Editing an antibody Fv against the anaerobic benzoate catabolism transcriptional regulator

The target is the bacterial anaerobic benzoate catabolism transcriptional regulator.

Target sequence: MARVTALQHFGTVIRERREELRLTQEELAGQTGFDRTYISLIERGRRNLSLLNICKFAVALRTTPSALLKGVPYGADSD

Starting Fv, with VH and VL each numbered sequentially: VH: QVQLVESGGGVVQPGRSLRLSCAASGFTFSDYDMHWVRQAPGKGLEWVAVMSWFGFIKDYVDSVKGRFTISRDNSKNTLYLQMNRLRAEDTAVYYCARRSFKASDEMPKLSELGMDVWGQGTTVTVSS VL: DIQMTQSPSSLSASVGDRVTITCRASQGRNYPVGWYQQKPGKAPKRLIYANSKLASGVPSRFSGSGSGTEFTLTISSVQPEDFVTYYCLQVGVLRLTFGGGTKVEIK

Predicted structure:
Amino acid sequence: MARVTALQHFGTVIRERREELRLTQEELAGQTGFDRTYISLIERGRRNLSLLNICKFAVALRTTPSALLKGVPYGADSD
Amino acid sequence: QVQLVESGGGVVQPGRSLRLSCAASGFTFSDYDMHWVRQAPGKGLEWVAVMSWFGFIKDYVDSVKGRFTISRDNSKNTLYLQMNRLRAEDTAVYYCARRSFKASDEMPKLSELGMDVWGQGTTVTVSS
Amino acid sequence: DIQMTQSPSSLSASVGDRVTITCRASQGRNYPVGWYQQKPGKAPKRLIYANSKLASGVPSRFSGSGSGTEFTLTISSVQPEDFVTYYCLQVGVLRLTFGGGTKVEIK
Repeated sequence: MARVTALQHFGTVIRERREELRLTQEELAGQTGFDRTYISLIERGRRNLSLLNICKFAVALRTTPSALLKGVPYGADSD
Repeated sequence: QVQLVESGGGVVQPGRSLRLSCAASGFTFSDYDMHWVRQAPGKGLEWVAVMSWFGFIKDYVDSVKGRFTISRDNSKNTLYLQMNRLRAEDTAVYYCARRSFKASDEMPKLSELGMDVWGQGTTVTVSS
Repeated sequence: DIQMTQSPSSLSASVGDRVTITCRASQGRNYPVGWYQQKPGKAPKRLIYANSKLASGVPSRFSGSGSGTEFTLTISSVQPEDFVTYYCLQVGVLRLTFGGGTKVEIK
């Protein structure tokens, strides 16, 4: 069984929250200032991001950075 | 008590400017999105603008874009609406309103994000 | 942008009547709807949120229903204080859209 990475977990949290808020990727791009391709890559777990970009996601998704990061896996590879 | 108090309304000529203020008390102002809503005499409610709790996500109704600027000063618990190049159709009572989302560790559903606190309104009259 | 068409614009009723007000969204994004009451000279007051949930302190004679593009406010037995104006509000993350309003008048 393949391990879910931090980026895959975070991407799923972002996508599910965006969909709960009835936002398209384009609309979320407009609120964050990111382009849609960046959001698509993040949601698919294909792009790392900065703490400040996590904060921008949190504001646009009406939550906190801590809530977005809850349960993010971290493993032996981070040592 | 949770309270919003608008001020800065008045009578002005077309093309002039006004700045509205909305003083907040009884809650942590910096945790909330804030809105302006207006109502022309004898007409319905019209949403005008929103400002996020951090003050860098904002949006406007199309008829005021480029003329109105929403802003906030969290250190003074105050929301502002700078209204430039005023037109007769901007004549209205202007309300500020608090969105029912508090910025916290919660993820509220969109369905729960209404406007739960309103000010008394301030009247703007644009006439020659 | 999404438009909310509220109907009727006005209606007449007697105390005790059942009153129904409808809002229709121009797009089927299934955004939630709230309902607001406004007495003359006063700020609006929220009655219903999340399409059908009663706000705190609101009498149970008020109810909301609907989803998708069509939403309804019902007053099961109109009281003297209910002869005022009502607005639907479509709730987006940033933008909010009011219906045109319905004035409920005493017959």

All structures and effects on binding here are computed rather than measured, so they may be mistaken.

Q: The starting design is the current lead. What do VH F56→Y, F101→Q and D105→E do to it?

A: Computed binding goes down, and the edits are dropped. In the current lead, VH F56 in CDR-H2 rests on target V59, while in CDR-H3, F101 lies against target R62 and D105 hydrogen-bonds to target T64 and S66. The variant cannot be placed reliably, so its contacts are unknown.

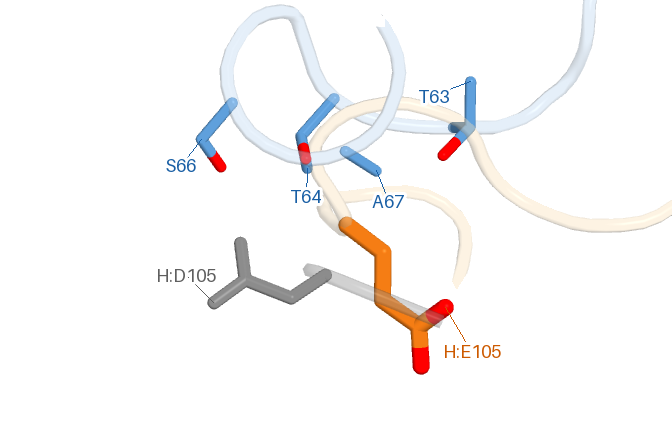
VH D105→E laid onto the earlier pose near target T64 and S66, with the old side chain gray, the new one orange and target residues blue. Only one of the repeated predictions is pictured each time, with dashes for its possible hydrogen bonds; a bond that most other predictions lack is treated as absent in the text.

Q: What happens with VH M107→L and VL V93→Q?

A: The pair is predicted to be harmful and is not kept. VH M107 in CDR-H3 nestles among target R17, T63, A67 and L68, and VL V93 in CDR-L3 meets target L21, L23 and R62. A polar glutamine may suit those leucines poorly, though there is no dependable structure to show it.

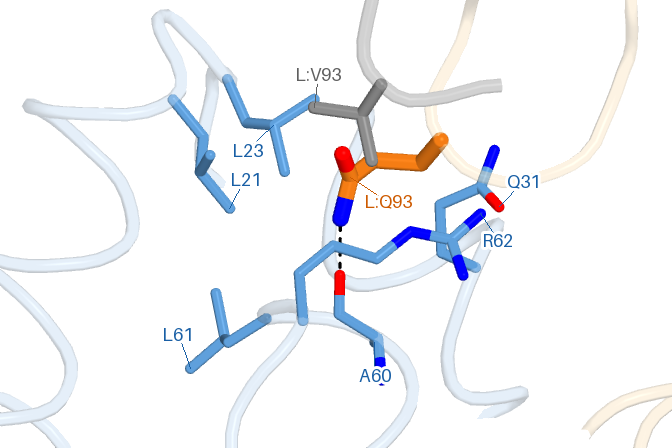
VL V93→Q beside target L21, L23 and R62.

Q: How do VH I57→T and F101→H fare?

A: They lower computed binding, so the current lead stays. VH I57 in CDR-H2 covers target V59 and A60, and VH F101 flanks target R62. Both replacements are more polar and could weaken this packing, but the variant's position is uncertain.

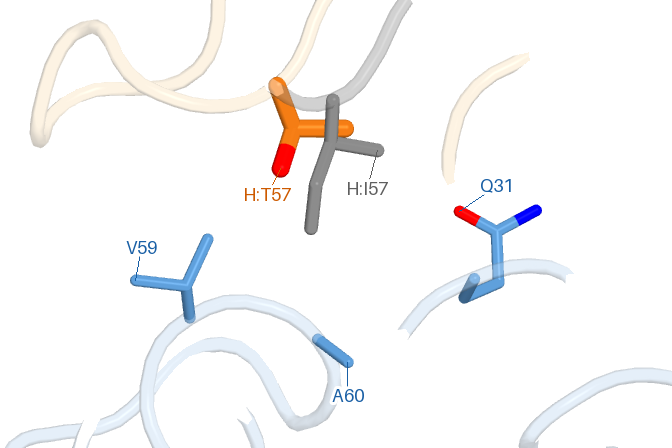
VH I57→T with target Q31, V59 and A60.

Q: What about VH S104→I and P108→A with VL N30→A and L94→R?

A: This step is predicted to be harmful and is set aside. The backbones of VH S104 and P108 hydrogen-bond to target T64 and R17, respectively. VL N30 grazes target R22, and VL L94 leans on target Q31. With four edits and no trustworthy pose, the cause remains open.

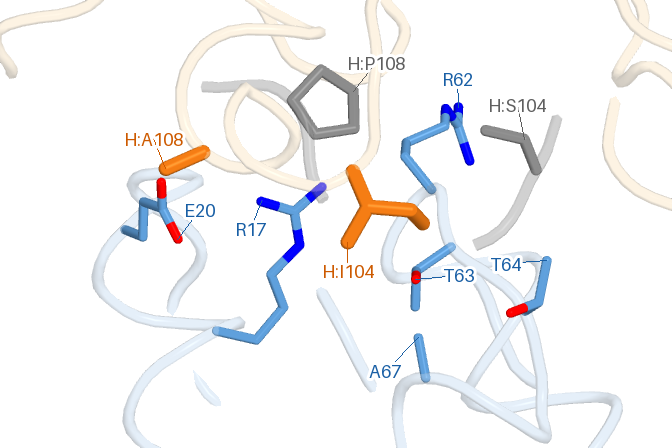
VH P108→A and S104→I laid onto the earlier pose near target R17, T63 and T64.

Q: What follows from VH D33→S and I57→F with VL Y31→R?

A: Computed binding falls, and none is retained. VH D33 in CDR-H1 forms a salt bridge with target R62, which serine cannot do. VL Y31 in CDR-L1 lies against target R22 and hydrogen-bonds to its backbone, so arginine there might be repelled. VH F57 adds bulk where isoleucine meets target V59 and A60. No clear pose emerges to test these ideas.

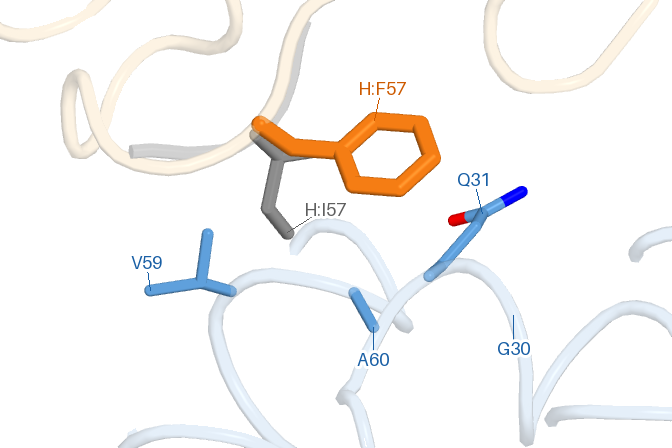
VH I57→F laid onto the earlier pose near target Q31, V59 and A60.

Q: What is the effect of VH F56→W, D105→Y and P108→F?

A: Together they are predicted to be harmful, leaving the current lead in place. The original residues contact target V59, the T64 and S66 pair, and R17, respectively. Larger aromatic side chains may crowd these sites, although the new arrangement is unresolved.

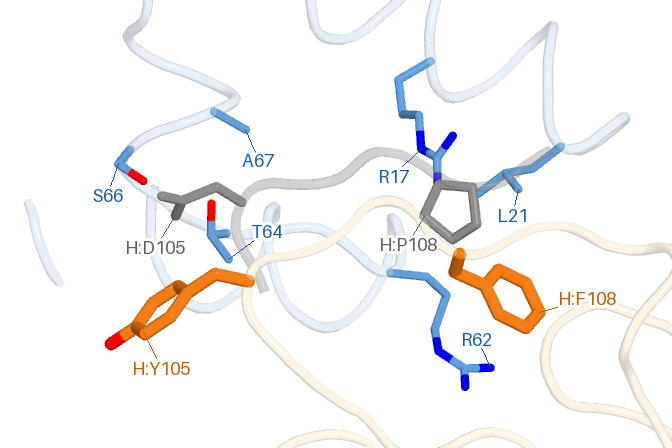
VH P108→F and D105→Y with target R17, T64 and S66.

Q: How does the design respond to VH P108→R and L110→I in CDR-H3?

A: Computed binding goes down, and both are discarded. VH P108 bonds through its backbone to target R17, and VH L110 sits against target L21 and R22. The variant has no reliable pose. Every proline replacement so far belongs to a losing step, which suggests that its rigid ring helps shape the loop.

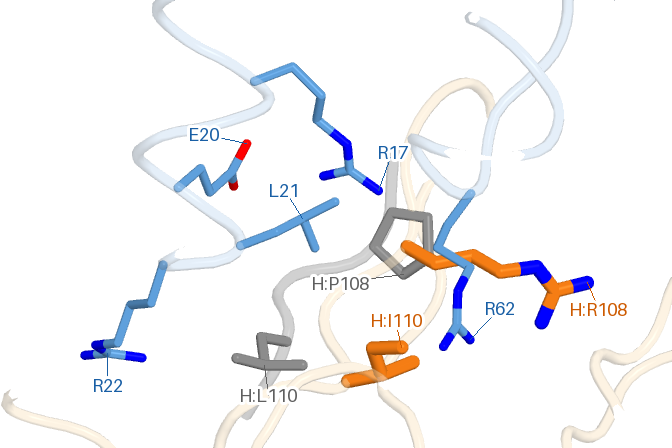
VH L110→I and P108→R with target R17, L21 and R22.

Q: What do VH A103→I and D105→N with VL Y31→L bring?

A: They are predicted to be helpful, and this variant becomes the current lead. VH A103 has no lasting contact, whereas isoleucine reaches target R62 and T63. VH N105 keeps the hydrogen bonds to target T64 and S66 and adds packing against T64. VL L31 still meets target R22 but gives up the bond to its backbone. Backbone bonds from VH S104 to target T64 and VH E106 to target T63 also go, so the added packing may outweigh these losses.

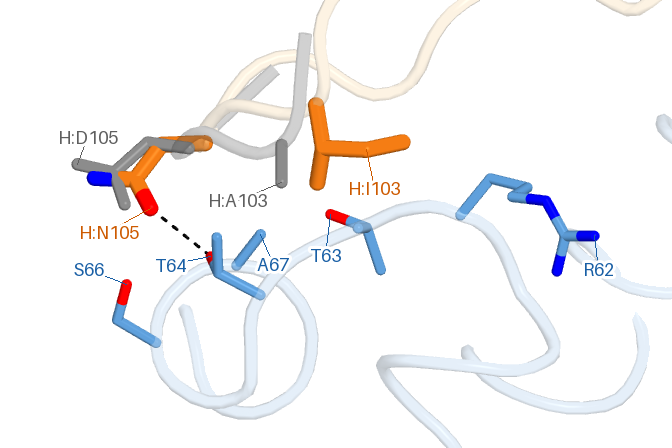
VH D105→N and A103→I with target R62, T63, T64 and S66.

Q: What comes of VH W53→R, I103→A and N105→G with VL L31→Y?

A: Computed binding is about the same, and the current lead stands. VH position 53 in CDR-H2 loses its hold on target V59, and VH A103 and G105 only skim the target. VL Y31 maintains contact with target R22. In possible compensation, VH E106 regains its backbone bond to target T63, and VH R99 no longer sits near the like charge of target R62.

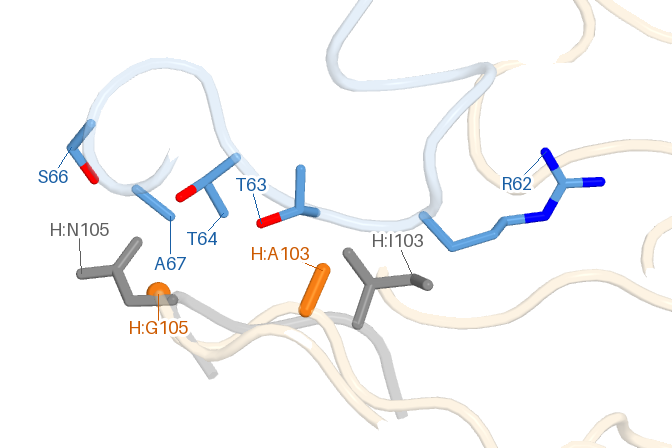
VH N105→G and I103→A with target R62, T63, T64 and S66.

Q: What happens with VL N30→D and L94→N?

A: Computed binding goes up, and both edits join the current lead. Where VL N30 in CDR-L1 only brushes target R22, aspartate makes a salt bridge, a backbone hydrogen bond and closer packing. VL N94 in CDR-L3 stays against target Q31 and adds a hydrogen bond to target R62. Both edits give an arginine a polar partner, a plausible source of the gain. Elsewhere, VH F56 picks up target K56, and the backbone bond from VL V93 to target R62, seen at the start, returns.

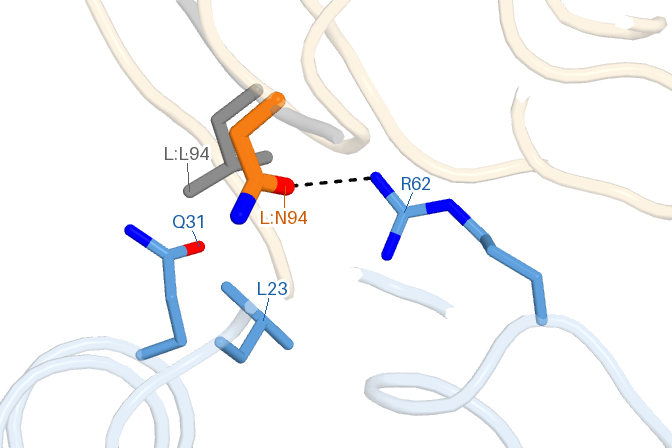
VL L94→N with target L23, Q31 and R62.

Q: How do VH S104→T and M107→F fare?

A: They are predicted to be harmless but bring no clear gain, so neither is adopted. VH T104, like serine, hardly reaches target T63 and T64. VH F107 keeps methionine's packing partners and extends to target V13. Target R62 gains contact with VH F101 and loses its positive neighbour VH R99. These changes look favorable and do not explain the flat result.

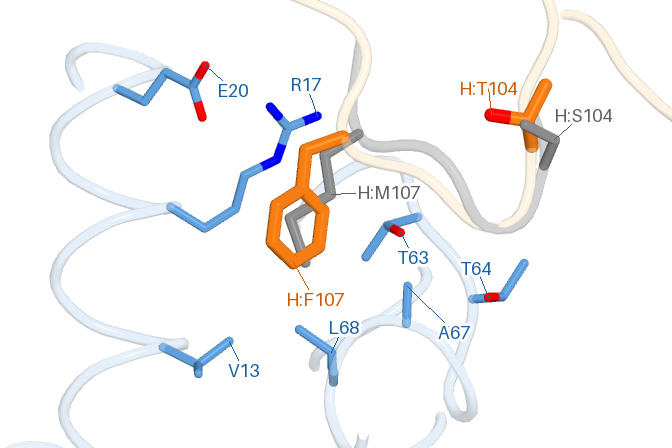
VH M107→F and S104→T with target V13, R17, T63, T64 and L68.

Q: What about VH F56→I and M107→Y?

A: Computed binding drops sharply, and the pair is rejected. In the current lead, VH F56 lies across target K56 and V59, and VH M107 fills the site between target R17, T63, A67 and L68. Both patches may be disturbed, but without a credible pose neither edit can be singled out.

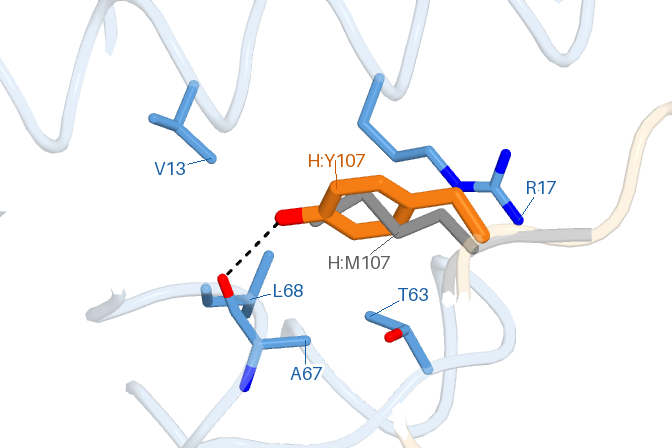
VH M107→Y with target V13, R17, T63, A67 and L68.

Q: What results from VH S52→A, R99→N, E106→D and M107→F?

A: The set is predicted to be helpful and gives the new current lead. VH N99 removes a positive charge near target R62 and makes no steady contact itself. VH D106 forms a backbone bond to target T63, VH F107 adds target V13 to its site, and VH F101 settles against target R62. VH position 52 remains marginal. Similar contact changes appear in steps 9 and 11 without a gain, so the benefit may depend on the combination.

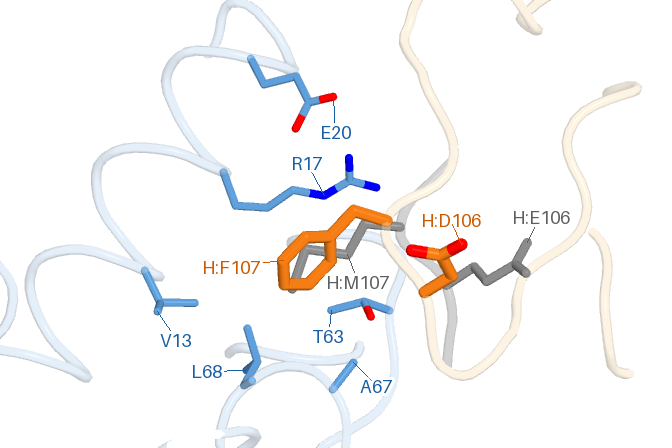
VH M107→F and E106→D with target V13, R17, T63 and L68.

Q: What do VH I57→T and D59→L do in CDR-H2?

A: They are predicted to be very harmful, and the current lead is unchanged. VH T57 keeps target Q31 but loses isoleucine's contacts with target V59 and A60, while VH L59 presses closer to target Q31 than aspartate does. VH F107 also loses target V13, and VL N94 its bond to target R62. Together with step 3, this suggests that threonine is too small or polar for the hydrophobic patch.

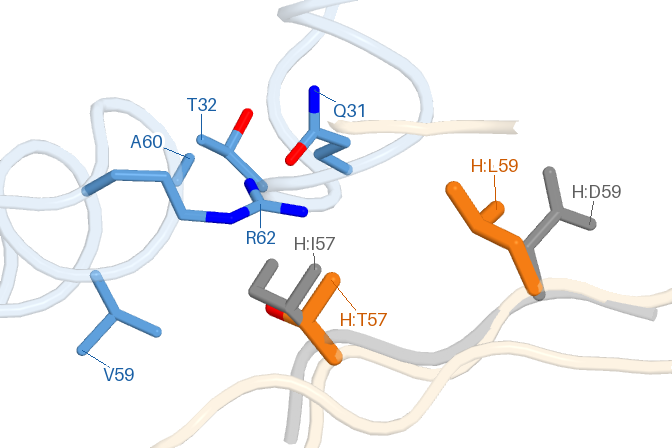
VH I57→T and D59→L with target Q31, V59 and A60.

Q: How does the design take VH I103→V, S104→A, P108→T and L110→V?

A: Computed binding goes down steeply, and all four are dropped. The valines shorten VH I103, which meets target R62 and T63, and VH L110, which meets target L21 and R22. VH S104 has little contact to lose, but VH P108 bonds to target R17. Thinner packing and a looser loop are possible causes, as the variant cannot be placed with confidence.

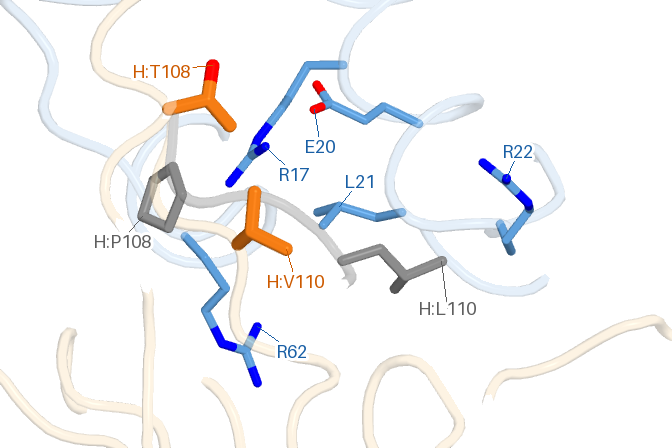
VH P108→T and L110→V laid onto the earlier pose near target R17, L21 and R22.

Q: What is the effect of VH F56→E and F107→Y?

A: Computed binding holds roughly level, so the current lead remains. VH E56 gives up the ring's contacts with target K56 and V59. VH Y107 loses target V13 and L68 but hydrogen-bonds to the backbone of target A67, and VH D59 gains a bond to target Q31. The new polar contacts may balance the lost packing.

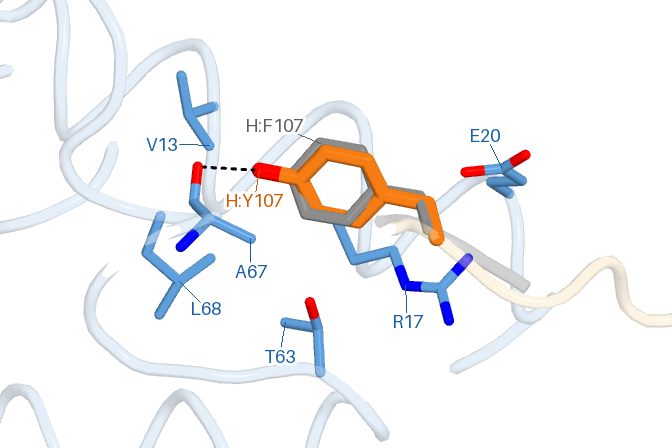
VH F107→Y with target V13, R17, A67 and L68.

Q: What happens with VH W53→Y and S104→G?

A: Computed binding goes up, and both edits enter the current lead. VH Y53 preserves tryptophan's contact with target V59, adds target R62 and hydrogen-bonds to the backbone of target T63. VH G104, like serine, only grazes target T63 and T64. The contacts point toward tyrosine, but glycine could contribute by letting the loop adjust.

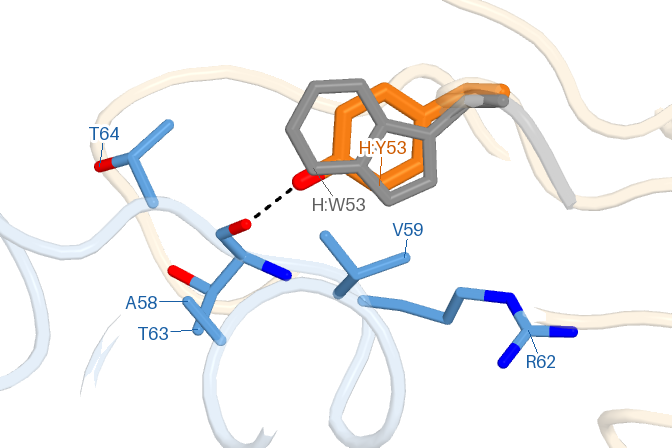
VH W53→Y with target V59, R62 and T63.

Q: What comes of VH F56→L and F107→Y with VL L31→G and N94→A?

A: This step is predicted to be strongly harmful and is not kept. VL G31 lacks a side chain to lay against target R22, and VL A94 cannot offer asparagine's polar group to target R62. The VH edits alter the rings facing target V59 and the site around target L68. No firm pose emerges, and since step 16 tolerates VH Y107, tyrosine cannot simply take the blame.

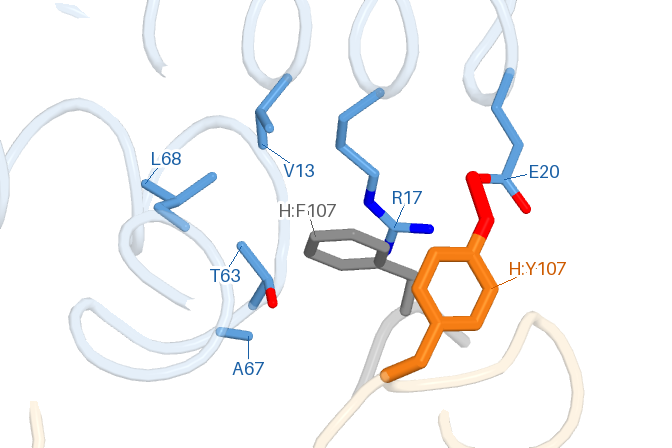
VH F107→Y with target V13, R17, T63, A67 and L68.

The best design overall comes from step 17 and carries the edits of steps 8, 10, 13 and 17. Its predicted binding is far better than that of the starting design, and its interface is modelled with confidence.

Final sequence: VH: QVQLVESGGGVVQPGRSLRLSCAASGFTFSDYDMHWVRQAPGKGLEWVAVMAYFGFIKDYVDSVKGRFTISRDNSKNTLYLQMNRLRAEDTAVYYCARNSFKIGNDFPKLSELGMDVWGQGTTVTVSS VL: DIQMTQSPSSLSASVGDRVTITCRASQGRDLPVGWYQQKPGKAPKRLIYANSKLASGVPSRFSGSGSGTEFTLTISSVQPEDFVTYYCLQVGVNRLTFGGGTKVEIK

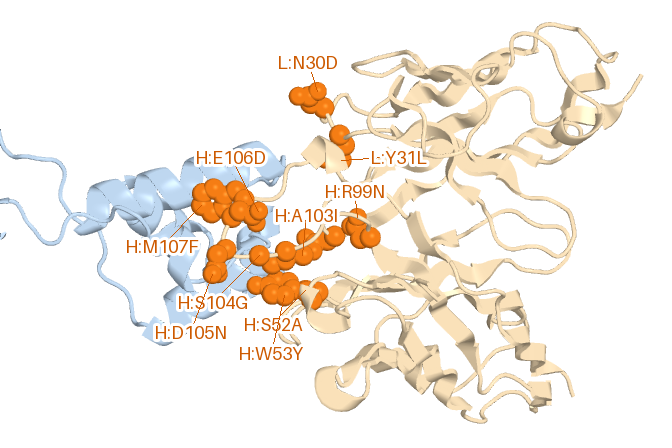
The whole final complex, with the target pale blue, the binder pale orange and side chains that differ from the start as orange spheres.

The predictions favor a binder that surrounds the target's arginines with both polar partners and packing. For target R62, that means an acid at VH 33, a hydrogen-bonding amide at VL 94, and the side chains of VH Y53, F101, I103 and VL V93, with a neutral residue at VH 99. For target R22, it means an acid at VL 30 and leucines at VL 31 and VH 110, while VL R29 bonds to its backbone and pairs with target E27.

They also favor hydrophobic cover for target V59 and A60, supplied by aromatic rings at VH 53, 54 and 56 and isoleucine at VH 57. In CDR-H3, VH F107 fills the site around target V13 and L68, VH N105 hydrogen-bonds to target T64 and S66, and the backbones of VH D106 and P108 engage target T63 and R17. VH 56 and 107 allow some variation, depending on the accompanying edits.

Because every step combines edits, the cautions are inferences. The predictions argue against a small polar residue at VH 57, replacing VH P108, trimming the hydrophobic side chains of CDR-H3 together, and stripping target R22 and R62 of their partners.